# Side-chain chemistry at a nanobody interface with Q9YBD5

A surface that mixes charged and oily groups poses a chemical problem: a binder must cover the oily parts while compensating each polar group for the water it loses. The site considered here, on the protein with UniProt accession Q9YBD5, combines acidic and basic residues with leucines, prolines and a phenylalanine.

Target sequence: MEGEGLLVRKIRSGVVIDHIPPGRAFTMLKALGLLPPRGYRWRIAVVINAESSKLGRKDILKIEGYKPRQRDLEVLGIIAPGATFNVIEDYKVVEKVKLKLPEESQGVLRCPNPTCITRKEREKAVSKMVLVSQDPPAYRCVYCGTTVMGDEIHDLISP

Starting nanobody (VHH) sequence: EVQLVESGGGVVQPGGSLRLSCAASIFWFSLYAMSWVRQAPGKGPEWVSSIYANSGRTMYADSVKGRFTISRDNSKNTLYLQMNSLRPEDTALYYCAKDWRSWSKHDWSSQGTLVTVSS

The predicted pose of the binder on its target:
Amino acid sequence: MEGEGLLVRKIRSGVVIDHIPPGRAFTMLKALGLLPPRGYRWRIAVVINAESSKLGRKDILKIEGYKPRQRDLEVLGIIAPGATFNVIEDYKVVEKVKLKLPEESQGVLRCPNPTCITRKEREKAVSKMVLVSQDPPAYRCVYCGTTVMGDEIHDLISP
Amino acid sequence: EVQLVESGGGVVQPGGSLRLSCAASIFWFSLYAMSWVRQAPGKGPEWVSSIYANSGRTMYADSVKGRFTISRDNSKNTLYLQMNSLRPEDTALYYCAKDWRSWSKHDWSSQGTLVTVSS
């Protein structure tokens, strides 16, 4: 018999993100502005805690009809480096990208230091965070030197 | 679109304690870092405290460190601020805020909760 039919069906067009570390799928939806109910413009399938030969366990996102922006790859790379980002057209993968931590983030990651010049609206300084460690992931603010690491980085993503 | 309702303010004597609450109408409350911001009469907004979404790690302004404790209950979509050893300079309107804003405008709850520390 074919599998149980519990896997999410193929999508005609959109994106599929596979090999997401478990527990991060909803963080991704938040960062993309797609959390229900506000994200109901798209048909979204979320698989949580699936078996993965690569990770042991994983999450999967399928977002039908979604046209990704370049900023989306940066955001998703911050949340789930190593995950597989697939662009789907006519039921086929037309582009496959391994997500990675960006070497620098400008305007996407905010500095966690509340007194940083980039947190003061009048100064119009755009945040710039540079990668200083891959494992654990860590970024440092170029203005005040504050470092953030691990999953705390996810809280700093600008909407 | 996000609704935050602060409560628990009041008048207390110096050295007293007060516990603020923030009820959040956010479906995904546990995914958001949360902050307390205050504004004293005639002054600009001042960041007070924040709590990370995943780690639960807390941060405090120097002026309140050791006296205030931020916490959250994700099952009740509620953020708290325990304020001990209150001083007259803690007198302010207190607001909760979603995310890591040092605050500029627009994201405050429309109400806030007033804390007055006076004898």

All structures and outcomes here are a structural model's predictions, plausible but unverified by experiment. Residues are numbered sequentially along each chain, without an antibody numbering scheme. Each variant is compared with the parent sequence, meaning the best design so far.

## 1. Arginine 101 to tyrosine

Binder Arg101 only grazes target Arg110, Arg119 and Pro159. The tyrosine variant looks like a better binder than the parent sequence in the predictions, and the change is carried forward.

The backbone of Tyr101 hydrogen-bonds to target Arg119, and binder Trp103 gains a bond to that arginine's backbone. Removing a positive charge beside two target arginines probably lets the loop settle closer.

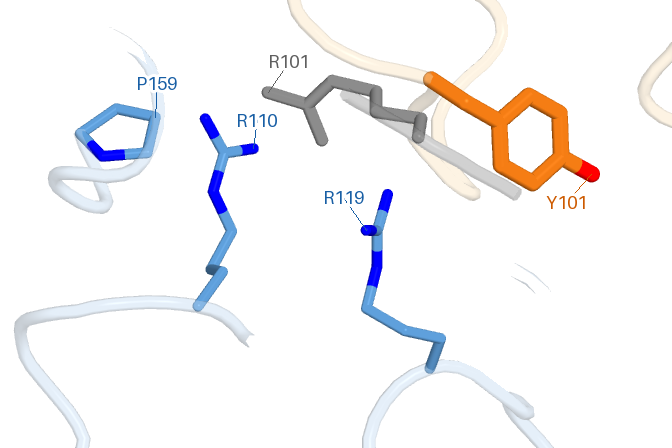
Arginine 101 to tyrosine near target Arg110, Arg119 and Pro159, with the old side chain gray, the new one orange and target residues blue. Throughout, dashed lines are the polar contacts of just the one model drawn; the text follows the consensus of the predictions, so the two can differ.

## 2. Tyrosine 52 to arginine and arginine 57 to glutamate

Binder Tyr52 rests against target Glu152 and Asp155, while binder Arg57 forms a salt bridge with that glutamate. If these changes go ahead, the parent sequence is predicted to be by far the better binder, so it stays.

The variant cannot be placed reliably on the target. Glu57 may repel target Glu152, although the loss of the tyrosine ring could also matter.

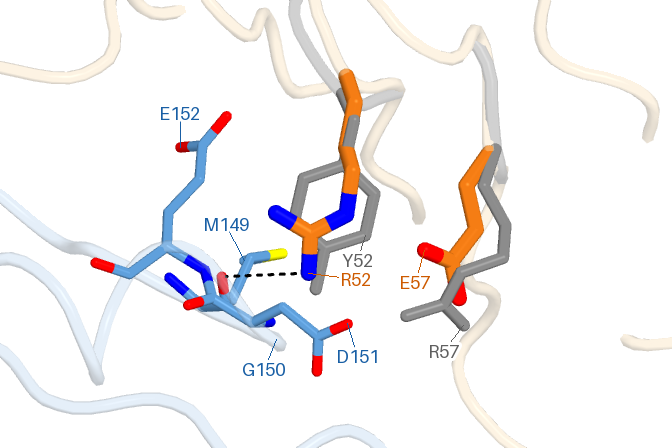
Tyrosine 52 to arginine and arginine 57 to glutamate, with the parent overlaid on the new pose near target Met149, Gly150, Asp151 and Glu152.

## 3. Tyrosine 52 to phenylalanine, aspartate 99 to phenylalanine and tryptophan 100 to methionine

In the binder, Tyr52 touches target Glu152 and Asp155, Asp99 pairs with target Arg110, and Trp100 lies against target Pro112 and Leu156. With all three changes installed, the nanobody is expected to prove a roughly equivalent binder, and none is kept.

Phe52 preserves the tyrosine's contacts, suggesting that the hydroxyl is dispensable. Phe99 trades the salt bridge for contact with target Pro159, and the Met100 backbone bonds to target Arg119. Hydrogen bonds gained and lost elsewhere may cancel out.

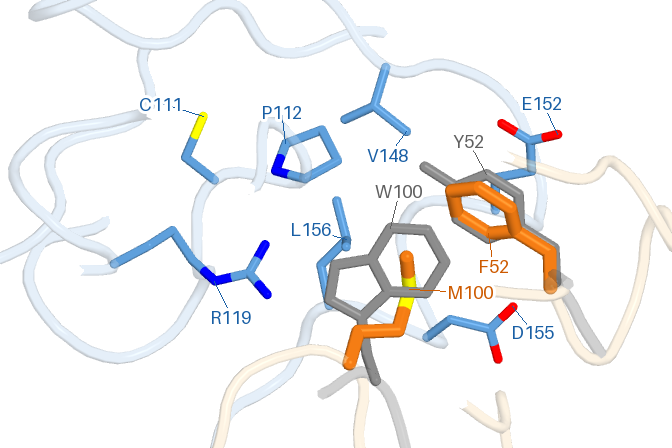
Tyrosine 52 to phenylalanine and tryptophan 100 to methionine, among target residues including Pro112, Arg119, Glu152 and Asp155.

## 4. Tryptophan 28 to tyrosine, tyrosine 52 to methionine and tryptophan 100 to leucine

Binder Trp28 covers target Phe26, Leu35 and Pro36 and bonds to the proline's backbone. Tyr52 meets target Glu152 and Asp155, and Trp100 meets target Pro112 and Leu156. With these changes in place, the binder approximately matches the parent sequence in predicted binding, and the parent stays.

Tyr28 retains only target Phe26 and Leu35, but binder Phe27 picks up target Leu35 and Pro36, perhaps compensating. Met52 keeps both partners, and the Leu100 backbone bonds to target Arg119.

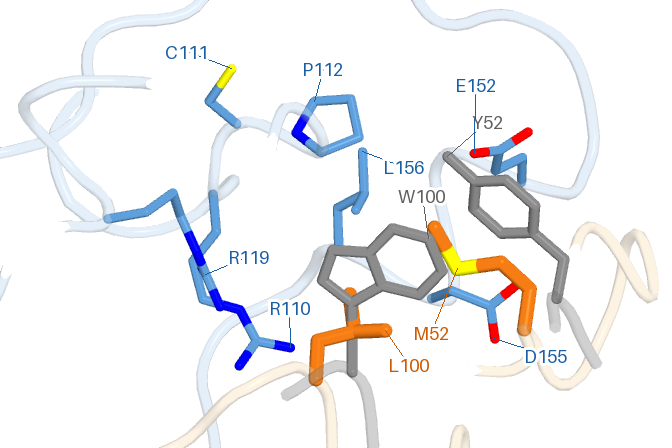
Tryptophan 100 to leucine and tyrosine 52 to methionine, among target residues including Pro112, Arg119, Glu152 and Asp155.

## 5. Leucine 31 to glutamate, tryptophan 100 to phenylalanine and serine 104 to glutamate

Binder Leu31 touches target Phe26, Lys30 and Leu35, Trp100 touches target Pro112 and Leu156, and Ser104 has no consistent partner. This variant looks like a slightly better binder in the model and becomes the parent sequence.

Glu31 hydrogen-bonds to target Thr27. Phe100 fits against target Pro112, Asp155 and Leu156, and Glu104 forms salt bridges with target Arg110 and Arg119, while binder Asp99 loses its own bridge. An acid should suit this basic patch, but the comparison cannot divide the credit.

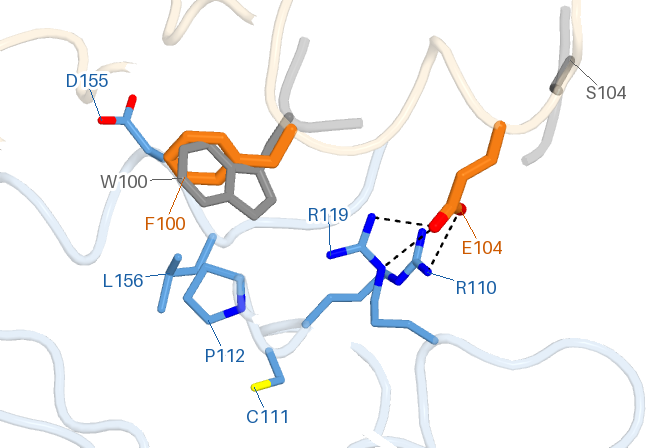
Tryptophan 100 to phenylalanine and serine 104 to glutamate, among target residues including Arg110, Pro112, Arg119 and Leu156.

## 6. Serine 55 to alanine

Binder Ser55 hydrogen-bonds to Glu152 on a target helix. If alanine replaces it, the parent sequence is expected to remain much the better binder, so serine stays.

No dependable binding geometry emerges. The lost hydroxyl is a tempting explanation, but this result alone does not show that its bond is required.

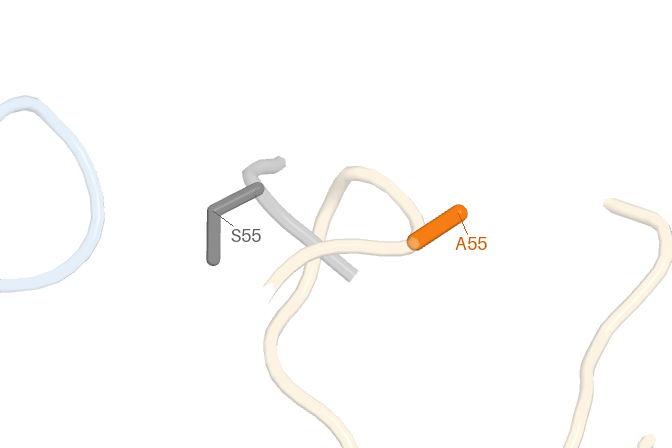
Serine 55 to alanine, with the parent overlaid on the new pose and no target residue near enough to draw.

## 7. Alanine 53 to glycine

Binder Ala53 bonds through its backbone to target Asp155. With glycine installed, the nanobody is predicted to prove an inferior binder, and the change is dropped.

The backbone bond survives, but other contacts shift, and binder Glu104 loses its bridge to target Arg110. Glycine probably makes the loop more flexible and costlier to order on binding.

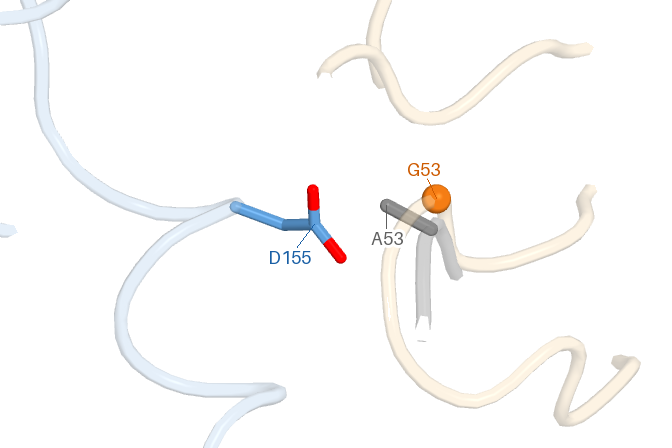
Alanine 53 to glycine beside target Asp155.

## 8. Arginine 57 to methionine

Binder Arg57 lies against target Glu152 and pairs with its charge. With methionine in place, the binder greatly underperforms the parent sequence in the predictions, so arginine remains.

The model finds no convincing placement. Methionine is long and flexible but neutral, which suggests that the salt bridge is what matters here.

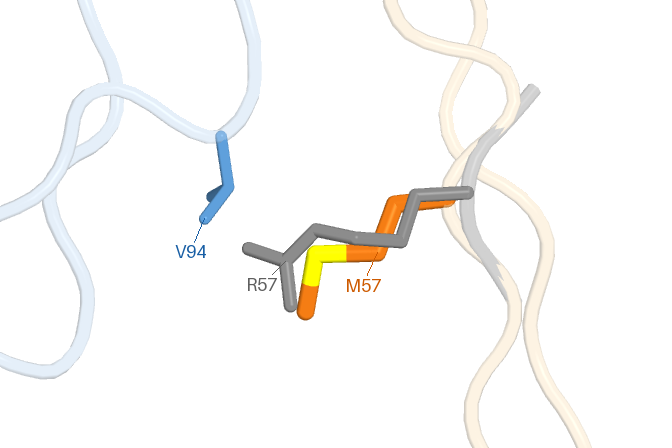
Arginine 57 to methionine, with the parent overlaid on the new pose near target Val94.

## 9. Phenylalanine 100 to tryptophan

Binder Phe100 contacts target Pro112, Asp155 and Leu156, and its backbone bonds to target Arg119. The tryptophan variant looks like a far worse binder in the model and is set aside.

Trp100 touches target Arg110 and Leu156 and bonds to the backbone of target Asp155, while binder Tyr101 loses its hold on that arginine. The larger ring may displace its neighbor. This reversal isolates one change from variant 5 and favors phenylalanine in the present sequence.

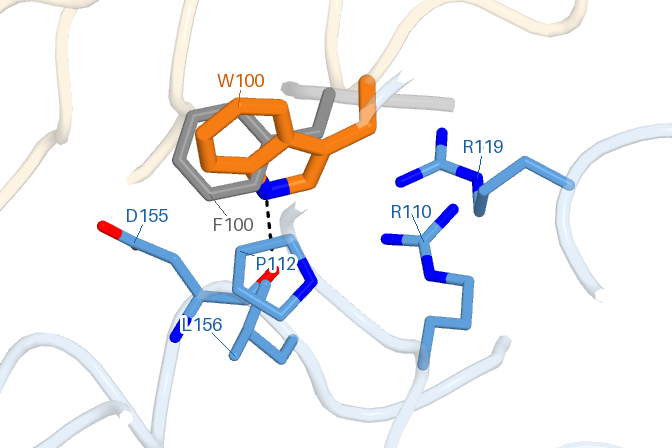
Phenylalanine 100 to tryptophan among target Arg110, Pro112, Arg119, Asp155 and Leu156.

## 10. Glutamate 31 to leucine and arginine 57 to glutamine

Binder Glu31 hydrogen-bonds to target Thr27 and Lys30, and Arg57 bridges to target Glu152. If both changes go ahead, the parent sequence is predicted to bind far better than the variant, so neither is kept.

Leu31 exchanges the bond to target Thr27 for packing against target Phe26 and Lys30. Gln57 still touches target Glu152 but cannot form a salt bridge. Variant 8 makes the lost positive charge the likelier cause.

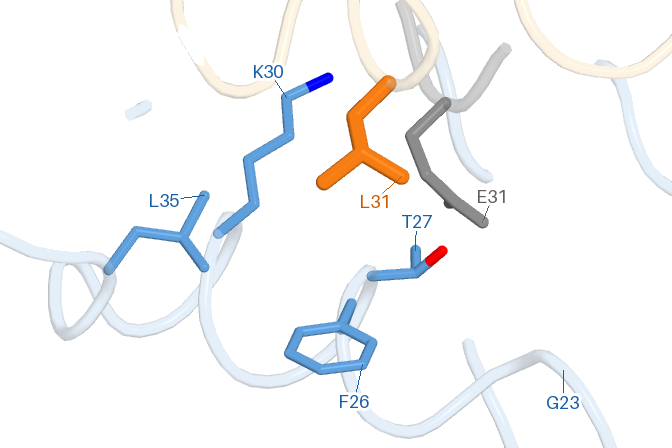
Glutamate 31 to leucine near target Gly23, Phe26, Thr27, Lys30 and Leu35.

## 11. Alanine 53 to serine

Binder Ala53 engages target Asp155 through its backbone alone. With serine installed, the nanobody is expected to prove a superior binder, and this variant becomes the parent sequence.

Ser53 keeps the backbone bond and adds a side-chain bond to the same aspartate. The small hydroxyl probably helps satisfy the carboxylate without disturbing its neighbors.

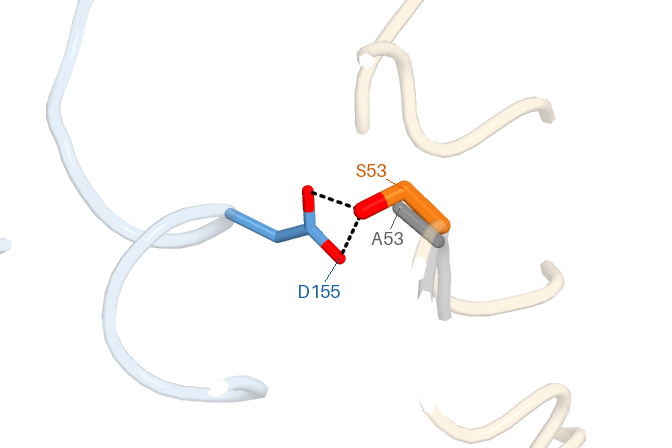
Alanine 53 to serine beside target Asp155.

## 12. Serine 55 to lysine

Binder Ser55 touches and hydrogen-bonds to target Glu152. With lysine in place, the binder roughly matches the parent sequence in computed binding, and serine is retained.

Lys55 finds no lasting partner, while binder Tyr52 gains contact with target Val148. The serine's bond therefore seems dispensable, and the contacts leave alanine's large penalty in variant 6 unexplained.

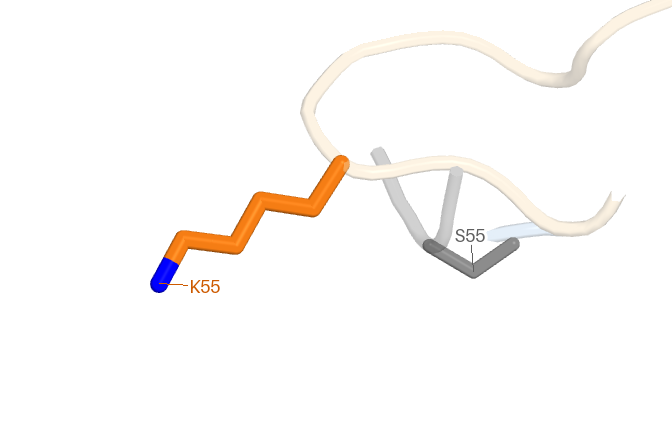
Serine 55 to lysine, with the parent overlaid on the new pose and no target residue within drawing range.

## 13. Tryptophan 28 to tyrosine and alanine 33 to lysine

Binder Trp28 rests on target Phe26 and Leu35 and bonds to the backbone of target Pro36, while Ala33 sits against target Asp155. This variant looks like a much worse binder in the predictions and is not kept.

Its position on the target is uncertain. Since variant 4 tolerates Tyr28, suspicion falls on Lys33, which may be too bulky despite its complementary charge, although neither change is tested alone.

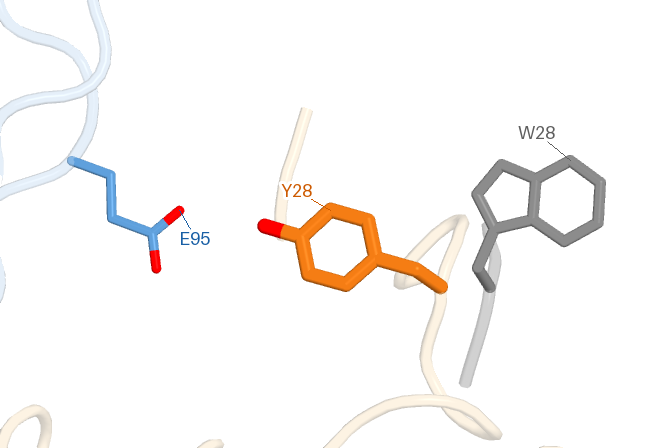
Tryptophan 28 to tyrosine, with the parent overlaid on the new pose near target Glu95.

## 14. Tyrosine 32 to isoleucine

Binder Tyr32 leans on target Lys30. If this change goes ahead, the parent sequence is expected to be about matched as a binder, so tyrosine stays.

Ile32 only brushes target Lys30 and Asp155, and binder Glu31 loses its bond to target Thr27. New packing by binder Phe27, Trp28 and Glu31 around target Phe26 and Lys30 may compensate.

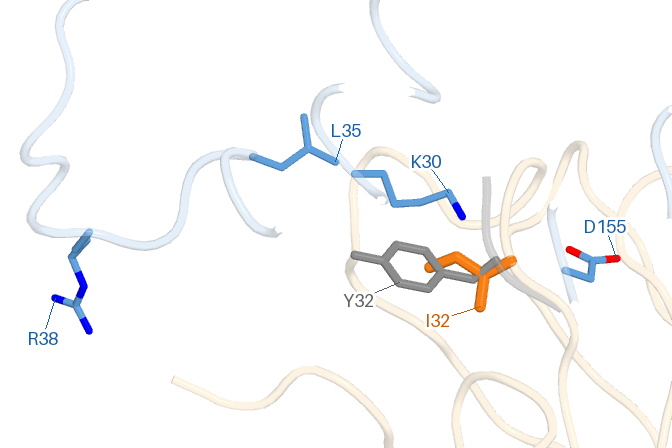
Tyrosine 32 to isoleucine near target Lys30, Leu35, Arg38 and Asp155.

## What this target wants from a binder

The best design is variant 11, predicted to bind far better than the start. It carries five changes: Glu31, Ser53, Phe100, Tyr101 and Glu104.

Final sequence: EVQLVESGGGVVQPGGSLRLSCAASIFWFSEYAMSWVRQAPGKGPEWVSSIYSNSGRTMYADSVKGRFTISRDNSKNTLYLQMNSLRPEDTALYYCAKDFYSWEKHDWSSQGTLVTVSS

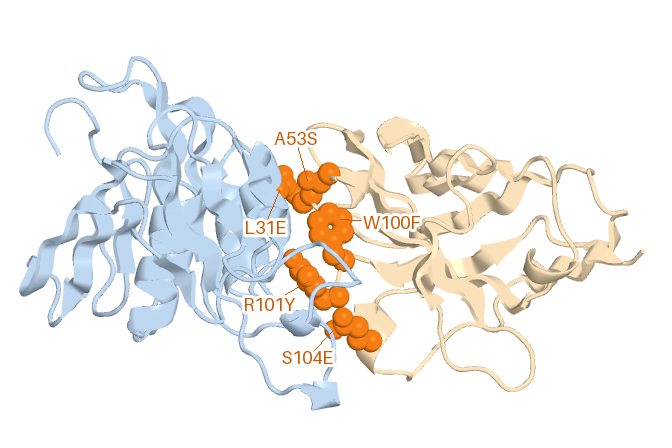
The final complex, with the target pale blue, the binder pale orange and side chains that differ from the start as orange spheres.

At the target's acidic helix, the predictions favor a positive charge at binder position 57, facing target Glu152, and a small hydrogen-bond donor at 53, facing target Asp155. Around target Arg110, Pro112 and Arg119, they favor phenylalanine at binder position 100 and a neutral aromatic at 101. Binder Glu104 suits the arginines, though its contribution, like that of Glu31, is never isolated.

An aromatic residue at binder position 28 covers target Phe26 and Leu35, while binder positions 32 and 52 appear to accept other hydrophobic side chains. Within the binder, the predictions argue against removing the charge at 57, arginine at 101, glycine at 53, alanine at 55, a return to tryptophan at 100 and, less certainly, a bulky residue at 33.